Designing a nanobody against ZapC

How can a binder cover exposed greasy side chains when positive charges lie right beside them? That is the problem posed by this site on ZapC, a cell division protein from Orbaceae. Nonpolar surfaces favor being buried, while charged groups give up their water only at a cost. All structures and all gains or losses in binding described here are computed, and none has been checked by measurement.

Target sequence: MTNKIIIRPSDNWRWYFDEKYDCLMLEISDDMIFRSRFSSKHLAPDAFEACRFSVNDTSAYYHFYESCSSLNLSEPQKVELVLNAIVARNFLRPQMPKSWYFTQQPVLFMPRFAELVEAEVQDTRQRINLLAVEIGEYASLCLIAEPIVYMSGKQFNISDVVKVMNDRLSSKNTIIDNPKNQEDEDQTIRELLYQICS

Starting nanobody: EVQLVESGGGLVQPGGSLRLSCAASDYTFSDLDMGWYRQAPGKGREFVAAIYIGGSTFYADSVKGRFTISRDNSKNTVYLQMNSLRAEDTAVYYCAADDPNDPALDYWGQGTQVTVSS

A model of the two together, with the target as the first chain:
Amino acid sequence: MTNKIIIRPSDNWRWYFDEKYDCLMLEISDDMIFRSRFSSKHLAPDAFEACRFSVNDTSAYYHFYESCSSLNLSEPQKVELVLNAIVARNFLRPQMPKSWYFTQQPVLFMPRFAELVEAEVQDTRQRINLLAVEIGEYASLCLIAEPIVYMSGKQFNISDVVKVMNDRLSSKNTIIDNPKNQEDEDQTIRELLYQICS
Amino acid sequence: EVQLVESGGGLVQPGGSLRLSCAASDYTFSDLDMGWYRQAPGKGREFVAAIYIGGSTFYADSVKGRFTISRDNSKNTVYLQMNSLRAEDTAVYYCAADDPNDPALDYWGQGTQVTVSS
């Protein structure tokens, strides 16, 4: 009898800022720490006070994880993206919208929380996936949901933050045939977390 | 820490012109993408114009043909020449710069007021 093993947040999980590594961390257990992509220069003042992984963080985790299930990413990449998305939602300083990287869309679109959205890179015309983590009236905070993207000759990696004017975003109008999760039955929480924790 | 300082705002009649300047205090930003945003009362912040390191320029549709962005790297300064000004151009104009090595890090000026009225 095979059971699916998925990472389940616990109220024992704890956010803290690590001064040695200059990085916001998520303590999952004594031996298992997730290192986020965000350092003190990115973080709002609240990020420097340790706190528990809240009920709201748990809800966000499942919404982001569900949305990311359709991405062509490895499971460690999906979990990394999800955890960094929660950090971005909770702990970043206000961001400038990056309108000049993306083509203006002819039809106004309002993303929804945790929605996968699409943008067209202005100089390459590449269409890329973004994960919307905070929705504003005119702009939305997003994370790069691709392994690598090049914009204006600069390299952007998965989980990099970009705040995008809503008039640069469009819905993913795809017929999604959810691929079967062939490997989730064999993964253990511990092994998956070791792949993403440092 | 780098500071961006805007100047050149003021009161102007419709059809008039203004030239905004944005000086960077640290030469390390002379190699960055830079731009102008504006915010009118009761509205969100709106993209106006940008200039990339390589000199390519981009404009919002509402300002194309009337506004010109340029830069002088020897002075660490970006300019916005605004011609044929309209009442709807009334806003606080913000200079912004994008860090080329860190997509989550950006820099803003404090803004300069442009008012277009008779």

Residues are numbered sequentially along each chain, not by an antibody scheme. In the starting model, the nanobody's framework and binding loops (CDRs) gather around the target's Met96, Pro97 and Trp100, with the target's Lys41, His42, Lys98 and Lys154 also at the interface. Each round makes one or more replacements in the baseline, the best design so far.

Round 1. Q: Is the Asp102→Gln variant predicted to be a stronger or weaker binder than the baseline? A: Weaker. In the binder's CDR3, Asp102 lies against the target's His42 and hydrogen-bonds to it. With glutamine there, the complex cannot be modelled reliably, so the new contacts are unknown. A short, negative side chain may suit this basic patch better than a longer, neutral one. The starting design remains the baseline.

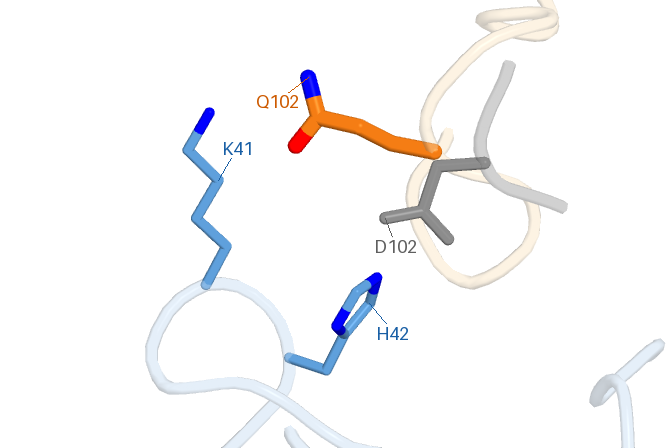
Asp102→Gln beside the target's Lys41 and His42, with the old side chain in gray, the new one in orange and target residues in blue. In every panel, a dashed line is a polar contact in that particular model; the text follows the consensus of the predictions, so the two can differ.

Round 2. Q: Is the variant with Tyr52→Pro, Ala104→Leu and Asp106→Gly expected to retain less affinity than the baseline? A: No, it holds more. In CDR3, Leu104 keeps alanine's contact with the target's His42 and its backbone hydrogen bond to Gln95, and also reaches Phe38 and Val161, plausibly filling a nonpolar hollow. The other replacements give up contacts. In CDR2, Tyr52 hydrogen-bonds to the backbone of the target's Trp100 and rests on that residue and Ser152, whereas proline only grazes Trp100. In CDR3, Gly106 loses the aspartate's hold on the target's Met96 and Lys98. No replacement can take the credit alone, and all three enter the baseline.

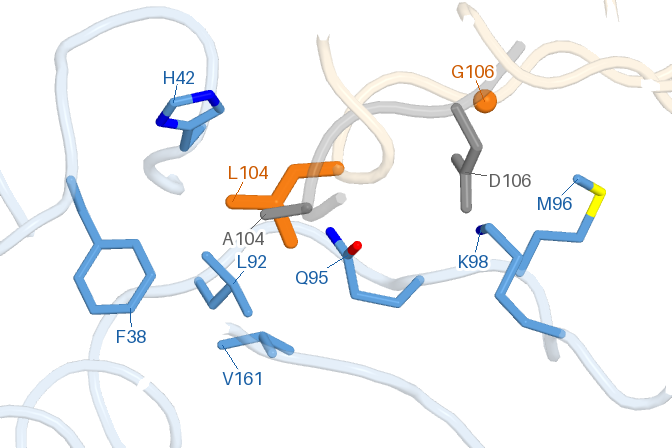
Ala104→Leu and Asp106→Gly among the target's Phe38, His42, Gln95, Met96, Lys98 and Val161.

Round 3. Q: Is the variant with Phe58→Tyr, Asp98→Gly and Asp102→Asn predicted to outperform the baseline at binding? A: No, it underperforms by a wide margin. In the baseline, Phe58 of CDR2 leans on the target's Trp100 and Gln122. In CDR3, Asp98 forms a salt bridge with the target's Lys98, while Asp102 pairs with Lys41 and hydrogen-bonds to His42. The variant removes both charges and yields no trustworthy model of the complex, so the blame cannot be divided. The baseline stands.

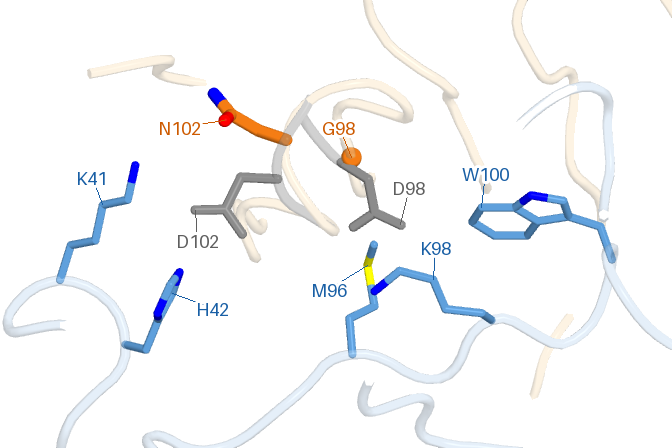
Asp98→Gly and Asp102→Asn, laid onto the earlier design's pose, near the target's Lys41, His42, Met96, Lys98 and Trp100.

Round 4. Q: Does Met34→Val make a stronger or weaker binder than the baseline in the prediction? A: Neither, it is about on par. This CDR1 position makes no lasting contact with the target as methionine or as valine, which probably explains the tolerance. The binder's Leu105 picks up a contact with the target's His42, to no evident benefit. The replacement is not kept here.

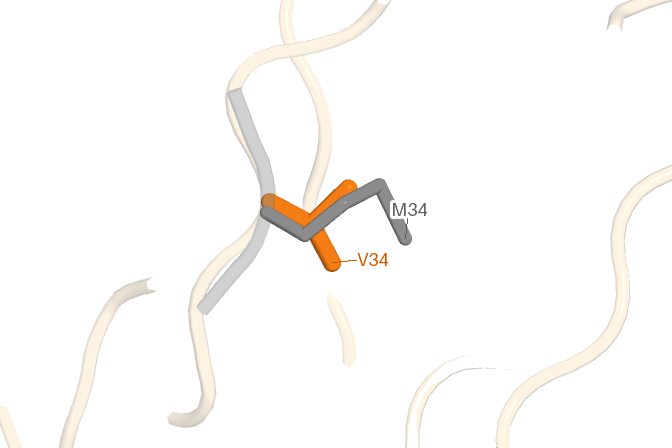
Met34→Val, with no target residue close enough to be drawn.

Round 5. Q: Does the variant with Met34→Val, Phe58→Asp and Gly106→Asp retain less predicted affinity than the baseline? A: No, it holds more. Asp58 trades the ring's contacts with the target's Trp100 and Gln122 for a hydrogen bond to Ser99 and a salt bridge with Arg168. The restored Asp106 again lies against the target's Met96, hydrogen-bonds to its backbone and pairs with Lys98. The framework also engages, with the binder's Lys43 and Gly44 bonding to the target's Glu137, and its Glu46 meeting Tyr138. Val34 still makes no stable contact and changed little alone, so the aspartates are the likelier cause, though their shares are unknown. All three replacements are carried forward.

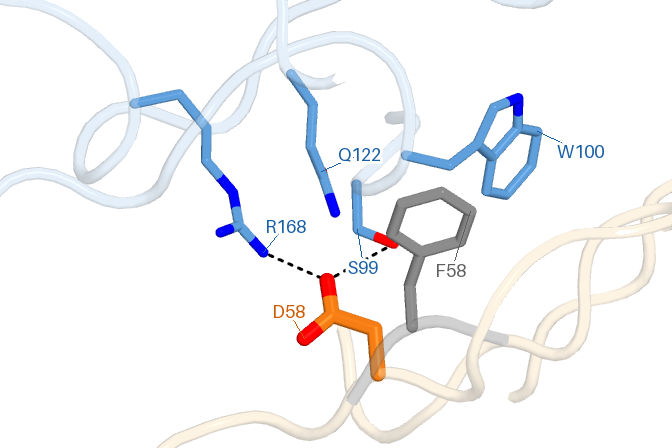
Phe58→Asp with the target's Ser99, Trp100, Gln122 and Arg168.

Round 6. Q: Is the Asp106→Tyr variant expected to outperform the baseline at binding? A: No, it underperforms. Tyrosine lies along the target's Gln95 and Met96 and hydrogen-bonds to the backbone of Pro94, but it gives up the bond to Met96 and the salt bridge with Lys98. The framework's bonds to the target's Glu137 also disappear. This single replacement suggests that a ring does not make up for a well-placed negative charge here. Asp106 stays.

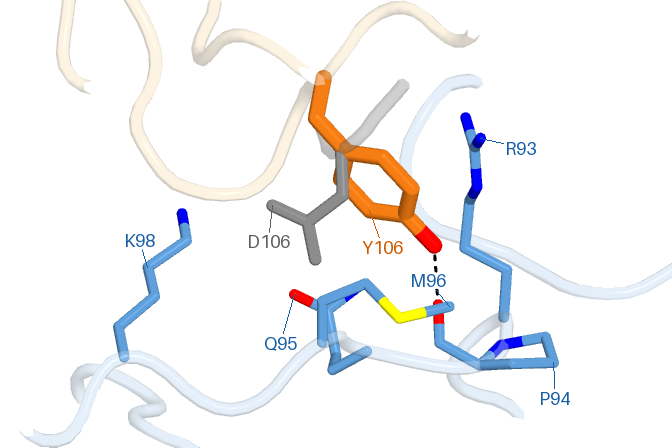
Asp106→Tyr beside the target's loop from Arg93 to Met96, and Lys98.

Round 7. Q: With Asp33→Val, Asp58→Leu and Asp106→Asn, is the binder predicted to be stronger or weaker than the baseline? A: Much weaker. In CDR1, Val33 still meets the target's Trp100 but cannot keep the salt bridge with Lys154. Leu58 rests against the target's Ser99 and Trp100 without bonding to Ser99 or Arg168. Asn106, nearly aspartate's shape but uncharged, only brushes the target's loop around Met96. The framework loses its bonds to Glu137 too. Removing so much charge from a basic surface is a plausible cause, though no one loss is isolated. The baseline is unchanged.

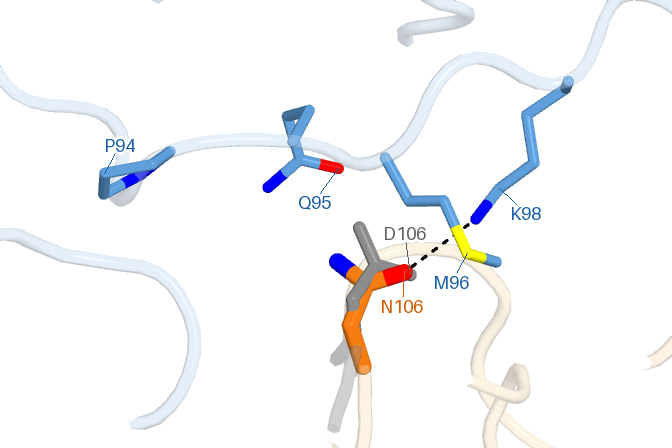
Asp106→Asn near the target's Pro94, Gln95, Met96 and Lys98.

Round 8. Q: Does the variant with Pro52→Val, Asp98→Pro and Leu104→Pro retain less computed affinity than the baseline? A: Yes, it retains less. Val52 touches the target's Trp100 as proline does. Pro98 sits against the target's Met96 and Lys98, without a salt bridge. Pro104 loses leucine's contacts with the target's Phe38 and His42, and the backbone bond to Gln95. The whole binder shifts, and its Trp108 leaves the target's Pro97. Proline restricts the backbone and has no amide hydrogen to donate, so the new prolines may distort CDR3. None of these replacements is kept.

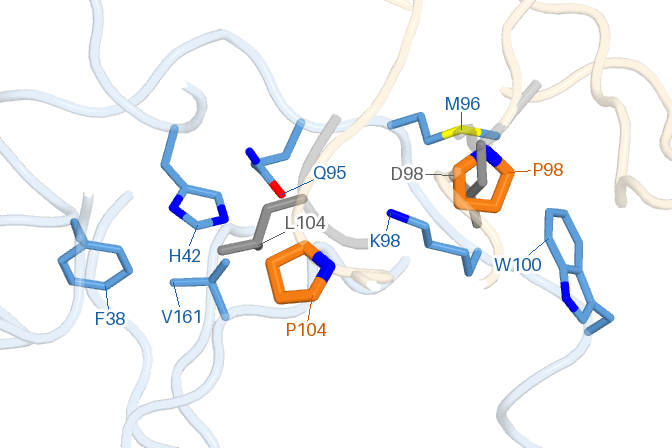
Leu104→Pro and Asp98→Pro with the target's Phe38, His42, Gln95, Met96, Lys98, Trp100 and Val161.

Round 9. Q: Does the Pro52→Tyr variant outperform the baseline in predicted binding? A: No, it falls far short. Both residues contact the target's Trp100, but the returning tyrosine does not recover the hydrogen bond it makes in the starting design. Elsewhere, the framework loses its bonds to the target's Glu137, and the binder's Phe47 parts from Ser99. The local contacts explain little, though the large ring may keep the binder from settling as the baseline does. Pro52 stays.

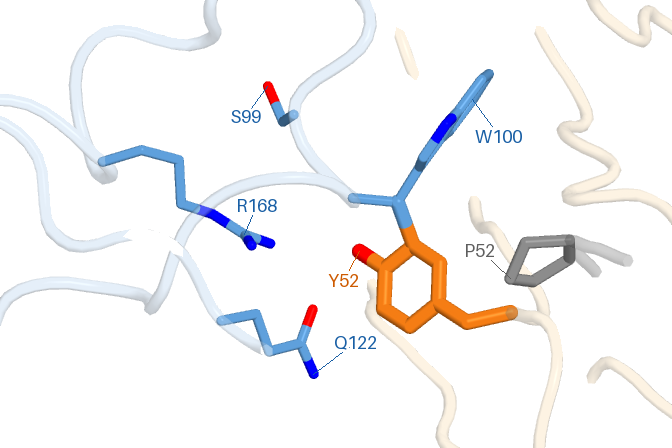
Pro52→Tyr near the target's Ser99, Trp100, Gln122 and Arg168.

Round 10. Q: Is the variant with Asp58→Gln, Leu105→Val and Asp106→Ser expected to bind more strongly or more weakly than the baseline? A: More weakly. Gln58 touches the target's Trp100 and reaches Arg168 with a neutral hydrogen bond in place of the salt bridge, losing the bond to Ser99. In CDR3, the shorter Val105 keeps the target's Lys41 but loses His42, and Ser106 only skims Met96 and Lys98. The framework's bonds to Glu137 go, and the binder's Asp61 comes near the target's Asp167, a possible repulsion. Neutral polar groups seem poor substitutes for the aspartates, although the effects are mixed together. The baseline holds.

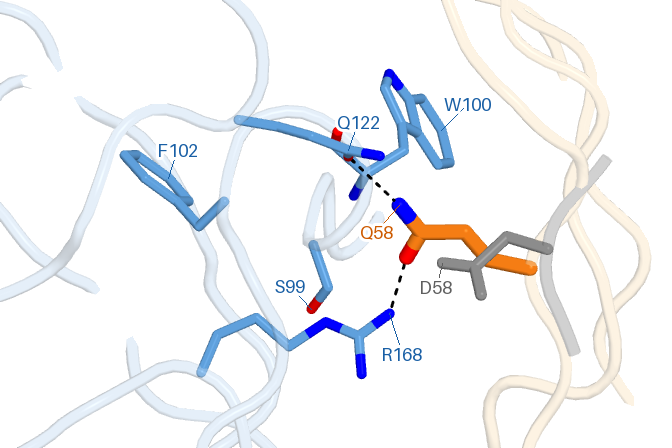
Asp58→Gln among the target's Ser99, Trp100, Phe102, Gln122 and Arg168.

Round 11. Q: Is the variant with Asp58→Gln, Ala97→Phe and Asp98→Tyr predicted to retain less affinity than the baseline? A: Yes, far less. This time Gln58 meets the target's Trp100 and hydrogen-bonds to Gln122, leaving Ser99 and Arg168. In CDR3, Phe97 loses even alanine's faint contact with the target's Met96. Tyr98 spreads over the target's Lys98, Trp100 and Tyr101 but forms no salt bridge, and the framework again lets go of Glu137. Two adjacent rings may crowd the base of CDR3, on top of the charge lost at position 58. Nothing is carried forward.

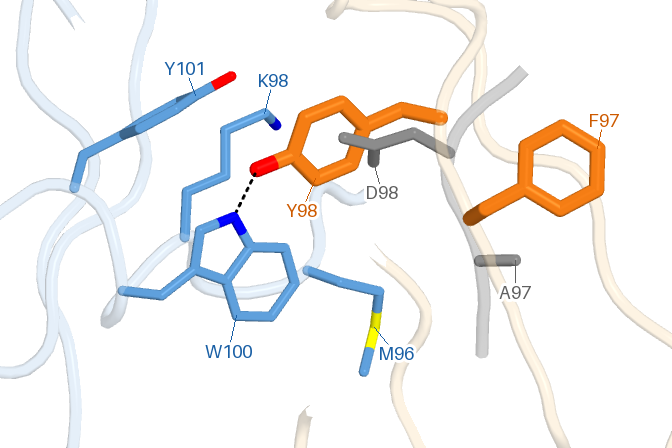
Asp98→Tyr and Ala97→Phe beside the target's Met96, Lys98, Trp100 and Tyr101.

Round 12. Q: Is the variant with Ala96→Trp, Ala97→Lys and Asp102→Gln modelled to outperform the baseline at binding? A: No, it underperforms badly. In CDR3, Ala96 sits against the target's Met96, whereas the much larger tryptophan meets Trp100 instead. Lys97 finds no stable partner. Gln102 still touches the target's His42, but swaps the bonds to Lys41 and His42 for one to the backbone of Arg37. The binder moves, its Asp33 gaining the target's Tyr101 while its Tyr37 loses Pro97. Added bulk may force this move, but the replacements cannot be judged separately. The baseline remains.

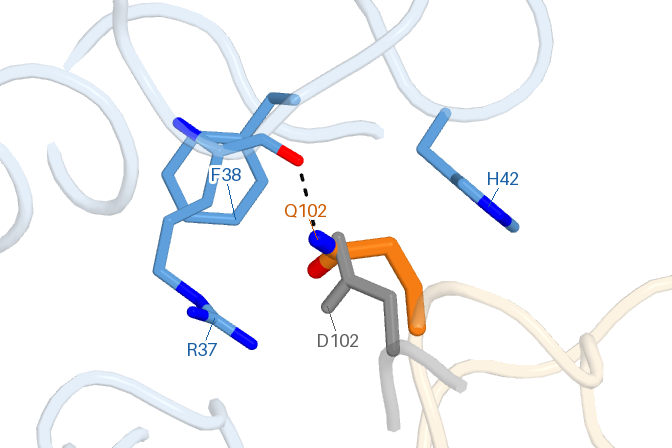
Asp102→Gln near the target's Arg37, Phe38 and His42, with the old binder laid onto the new pose.

Round 13. Q: Is the Asp98→Gly variant a stronger or weaker binder than the baseline by prediction? A: Much stronger. The binder's Asp98 lies against the target's Lys98 and forms a salt bridge with it, while glycine only grazes Met96 and Lys98, so the contacts do not explain the gain. Glycine may relieve crowding or let CDR3 bend more comfortably, and the binder's Asp106 already offers that lysine a partner. The same replacement is part of the large loss in round 3, which therefore probably reflects its companions or the earlier baseline. Gly98 joins the baseline.

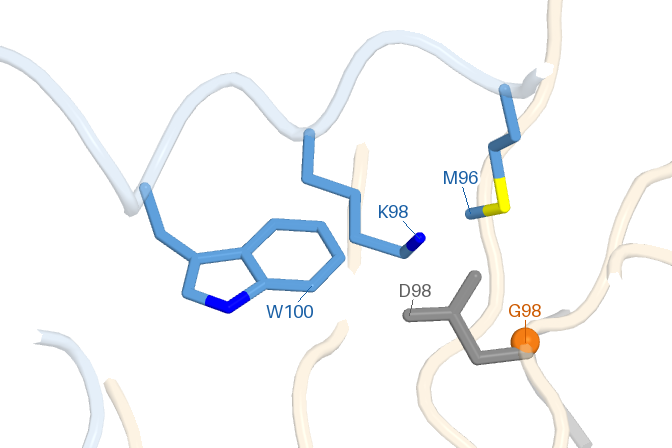
Asp98→Gly beside the target's Met96, Lys98 and Trp100.

Round 14. Q: Does the variant with Pro52→Leu, Asn101→Asp and Leu105→Thr retain less expected affinity than the baseline? A: Yes, much less. Leu52 leaves the target's Trp100 and scarcely reaches Arg168. In CDR3, Asp101 gains a backbone hydrogen bond to the target's Lys154, where asparagine has no lasting contact. Position 105 touches the target only lightly as either leucine or threonine. The binder shifts, losing its bond from Tyr37 to the target's Pro97 and its bonds to Glu137, and bringing its Asp58 near the target's like-charged Asp167. The displacement probably outweighs the new bond, though its source is not isolated. The variant is set aside.

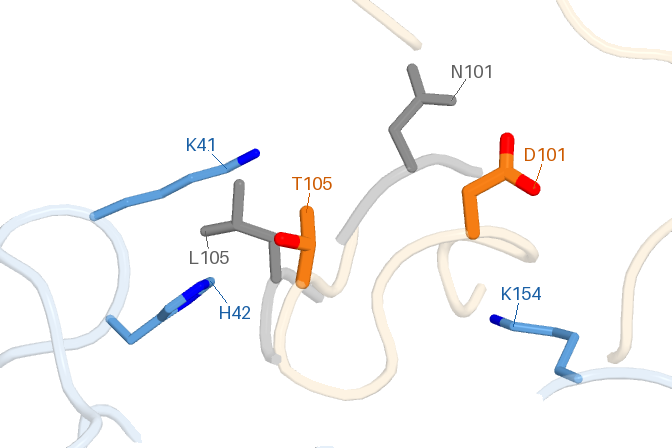
Leu105→Thr and Asn101→Asp with the target's Lys41, His42 and Lys154.

Round 15. Q: Is the Asp102→Ser variant predicted to outperform the baseline at binding? A: No, it underperforms by far. Aspartate pairs with the target's Lys41 and hydrogen-bonds to His42, while serine holds neither. The binder's framework also loses its contacts with the target's Glu137 and Ser99. Taken with the glutamine and asparagine variants, this suggests that the position needs a negative charge as well as polarity. Asp102 stays.

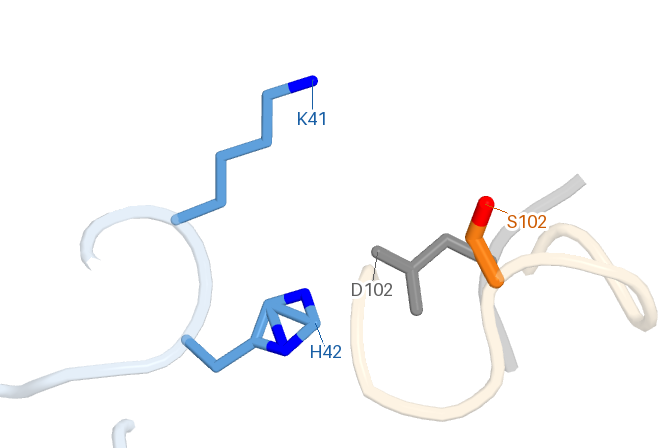
Asp102→Ser next to the target's Lys41 and His42.

Round 16. Q: Is the Ala97→Val variant computed to be a stronger or weaker binder than the baseline? A: Much weaker. Both side chains only brush the target's Met96, so the contacts give no explanation. A branched side chain may disturb the base of CDR3, a need for small size that would also fit the phenylalanine and lysine variants. Ala97 stays.

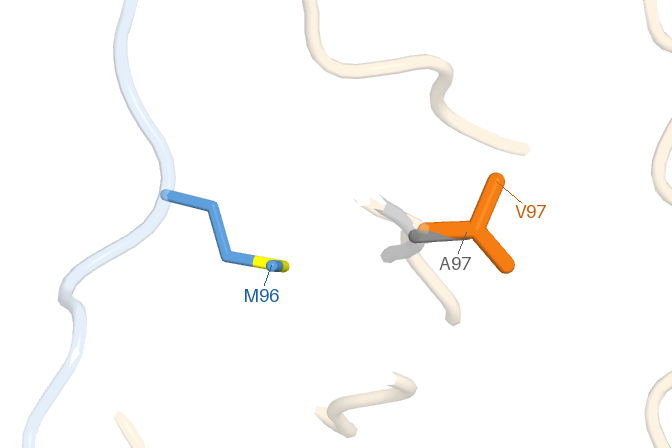
Ala97→Val near the target's Met96.

The best design overall comes from round 13 and is predicted to bind far better than the start, with a confidently modelled interface. It carries Met34→Val, Tyr52→Pro, Phe58→Asp, Asp98→Gly and Ala104→Leu, with Asp106 removed and then restored.

Final nanobody: EVQLVESGGGLVQPGGSLRLSCAASDYTFSDLDVGWYRQAPGKGREFVAAIPIGGSTDYADSVKGRFTISRDNSKNTVYLQMNSLRAEDTAVYYCAAGDPNDPLLDYWGQGTQVTVSS

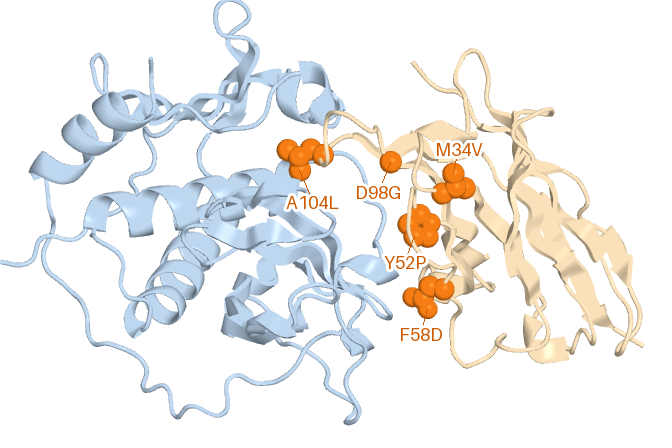
The whole final complex, with the target in pale blue, the binder in pale orange and the side chains that differ from the start as orange spheres.

What does this target want from a binder? The predictions favor a closely covered nonpolar center with acidic side chains around it. The binder's Tyr37, Ala96 and Trp108 cover the target's Met96, and its Asp33, Ala50 and Pro52 meet Trp100. The binder's Pro103 rests on the target's Phe156, and its Leu104 reaches Phe38, His42 and Val161, though leucine's benefit is never isolated.

Around that center, the predictions favor aspartate at binder position 102 for the target's Lys41 and His42, at 106 for Lys98 and the Met96 backbone, and at 58 for Ser99 and Arg168. Single replacements support the first two, while the third rests on combined changes. The framework's bonds to the target's Glu137 vanish in many of the variants predicted to be weaker, so they look worth preserving.

The predictions also favor compact residues in the binder: proline at 52, alanine at 97 and glycine at 98. They argue against bulk at those positions, against neutralizing the three favored aspartates, and against assuming that every salt bridge helps.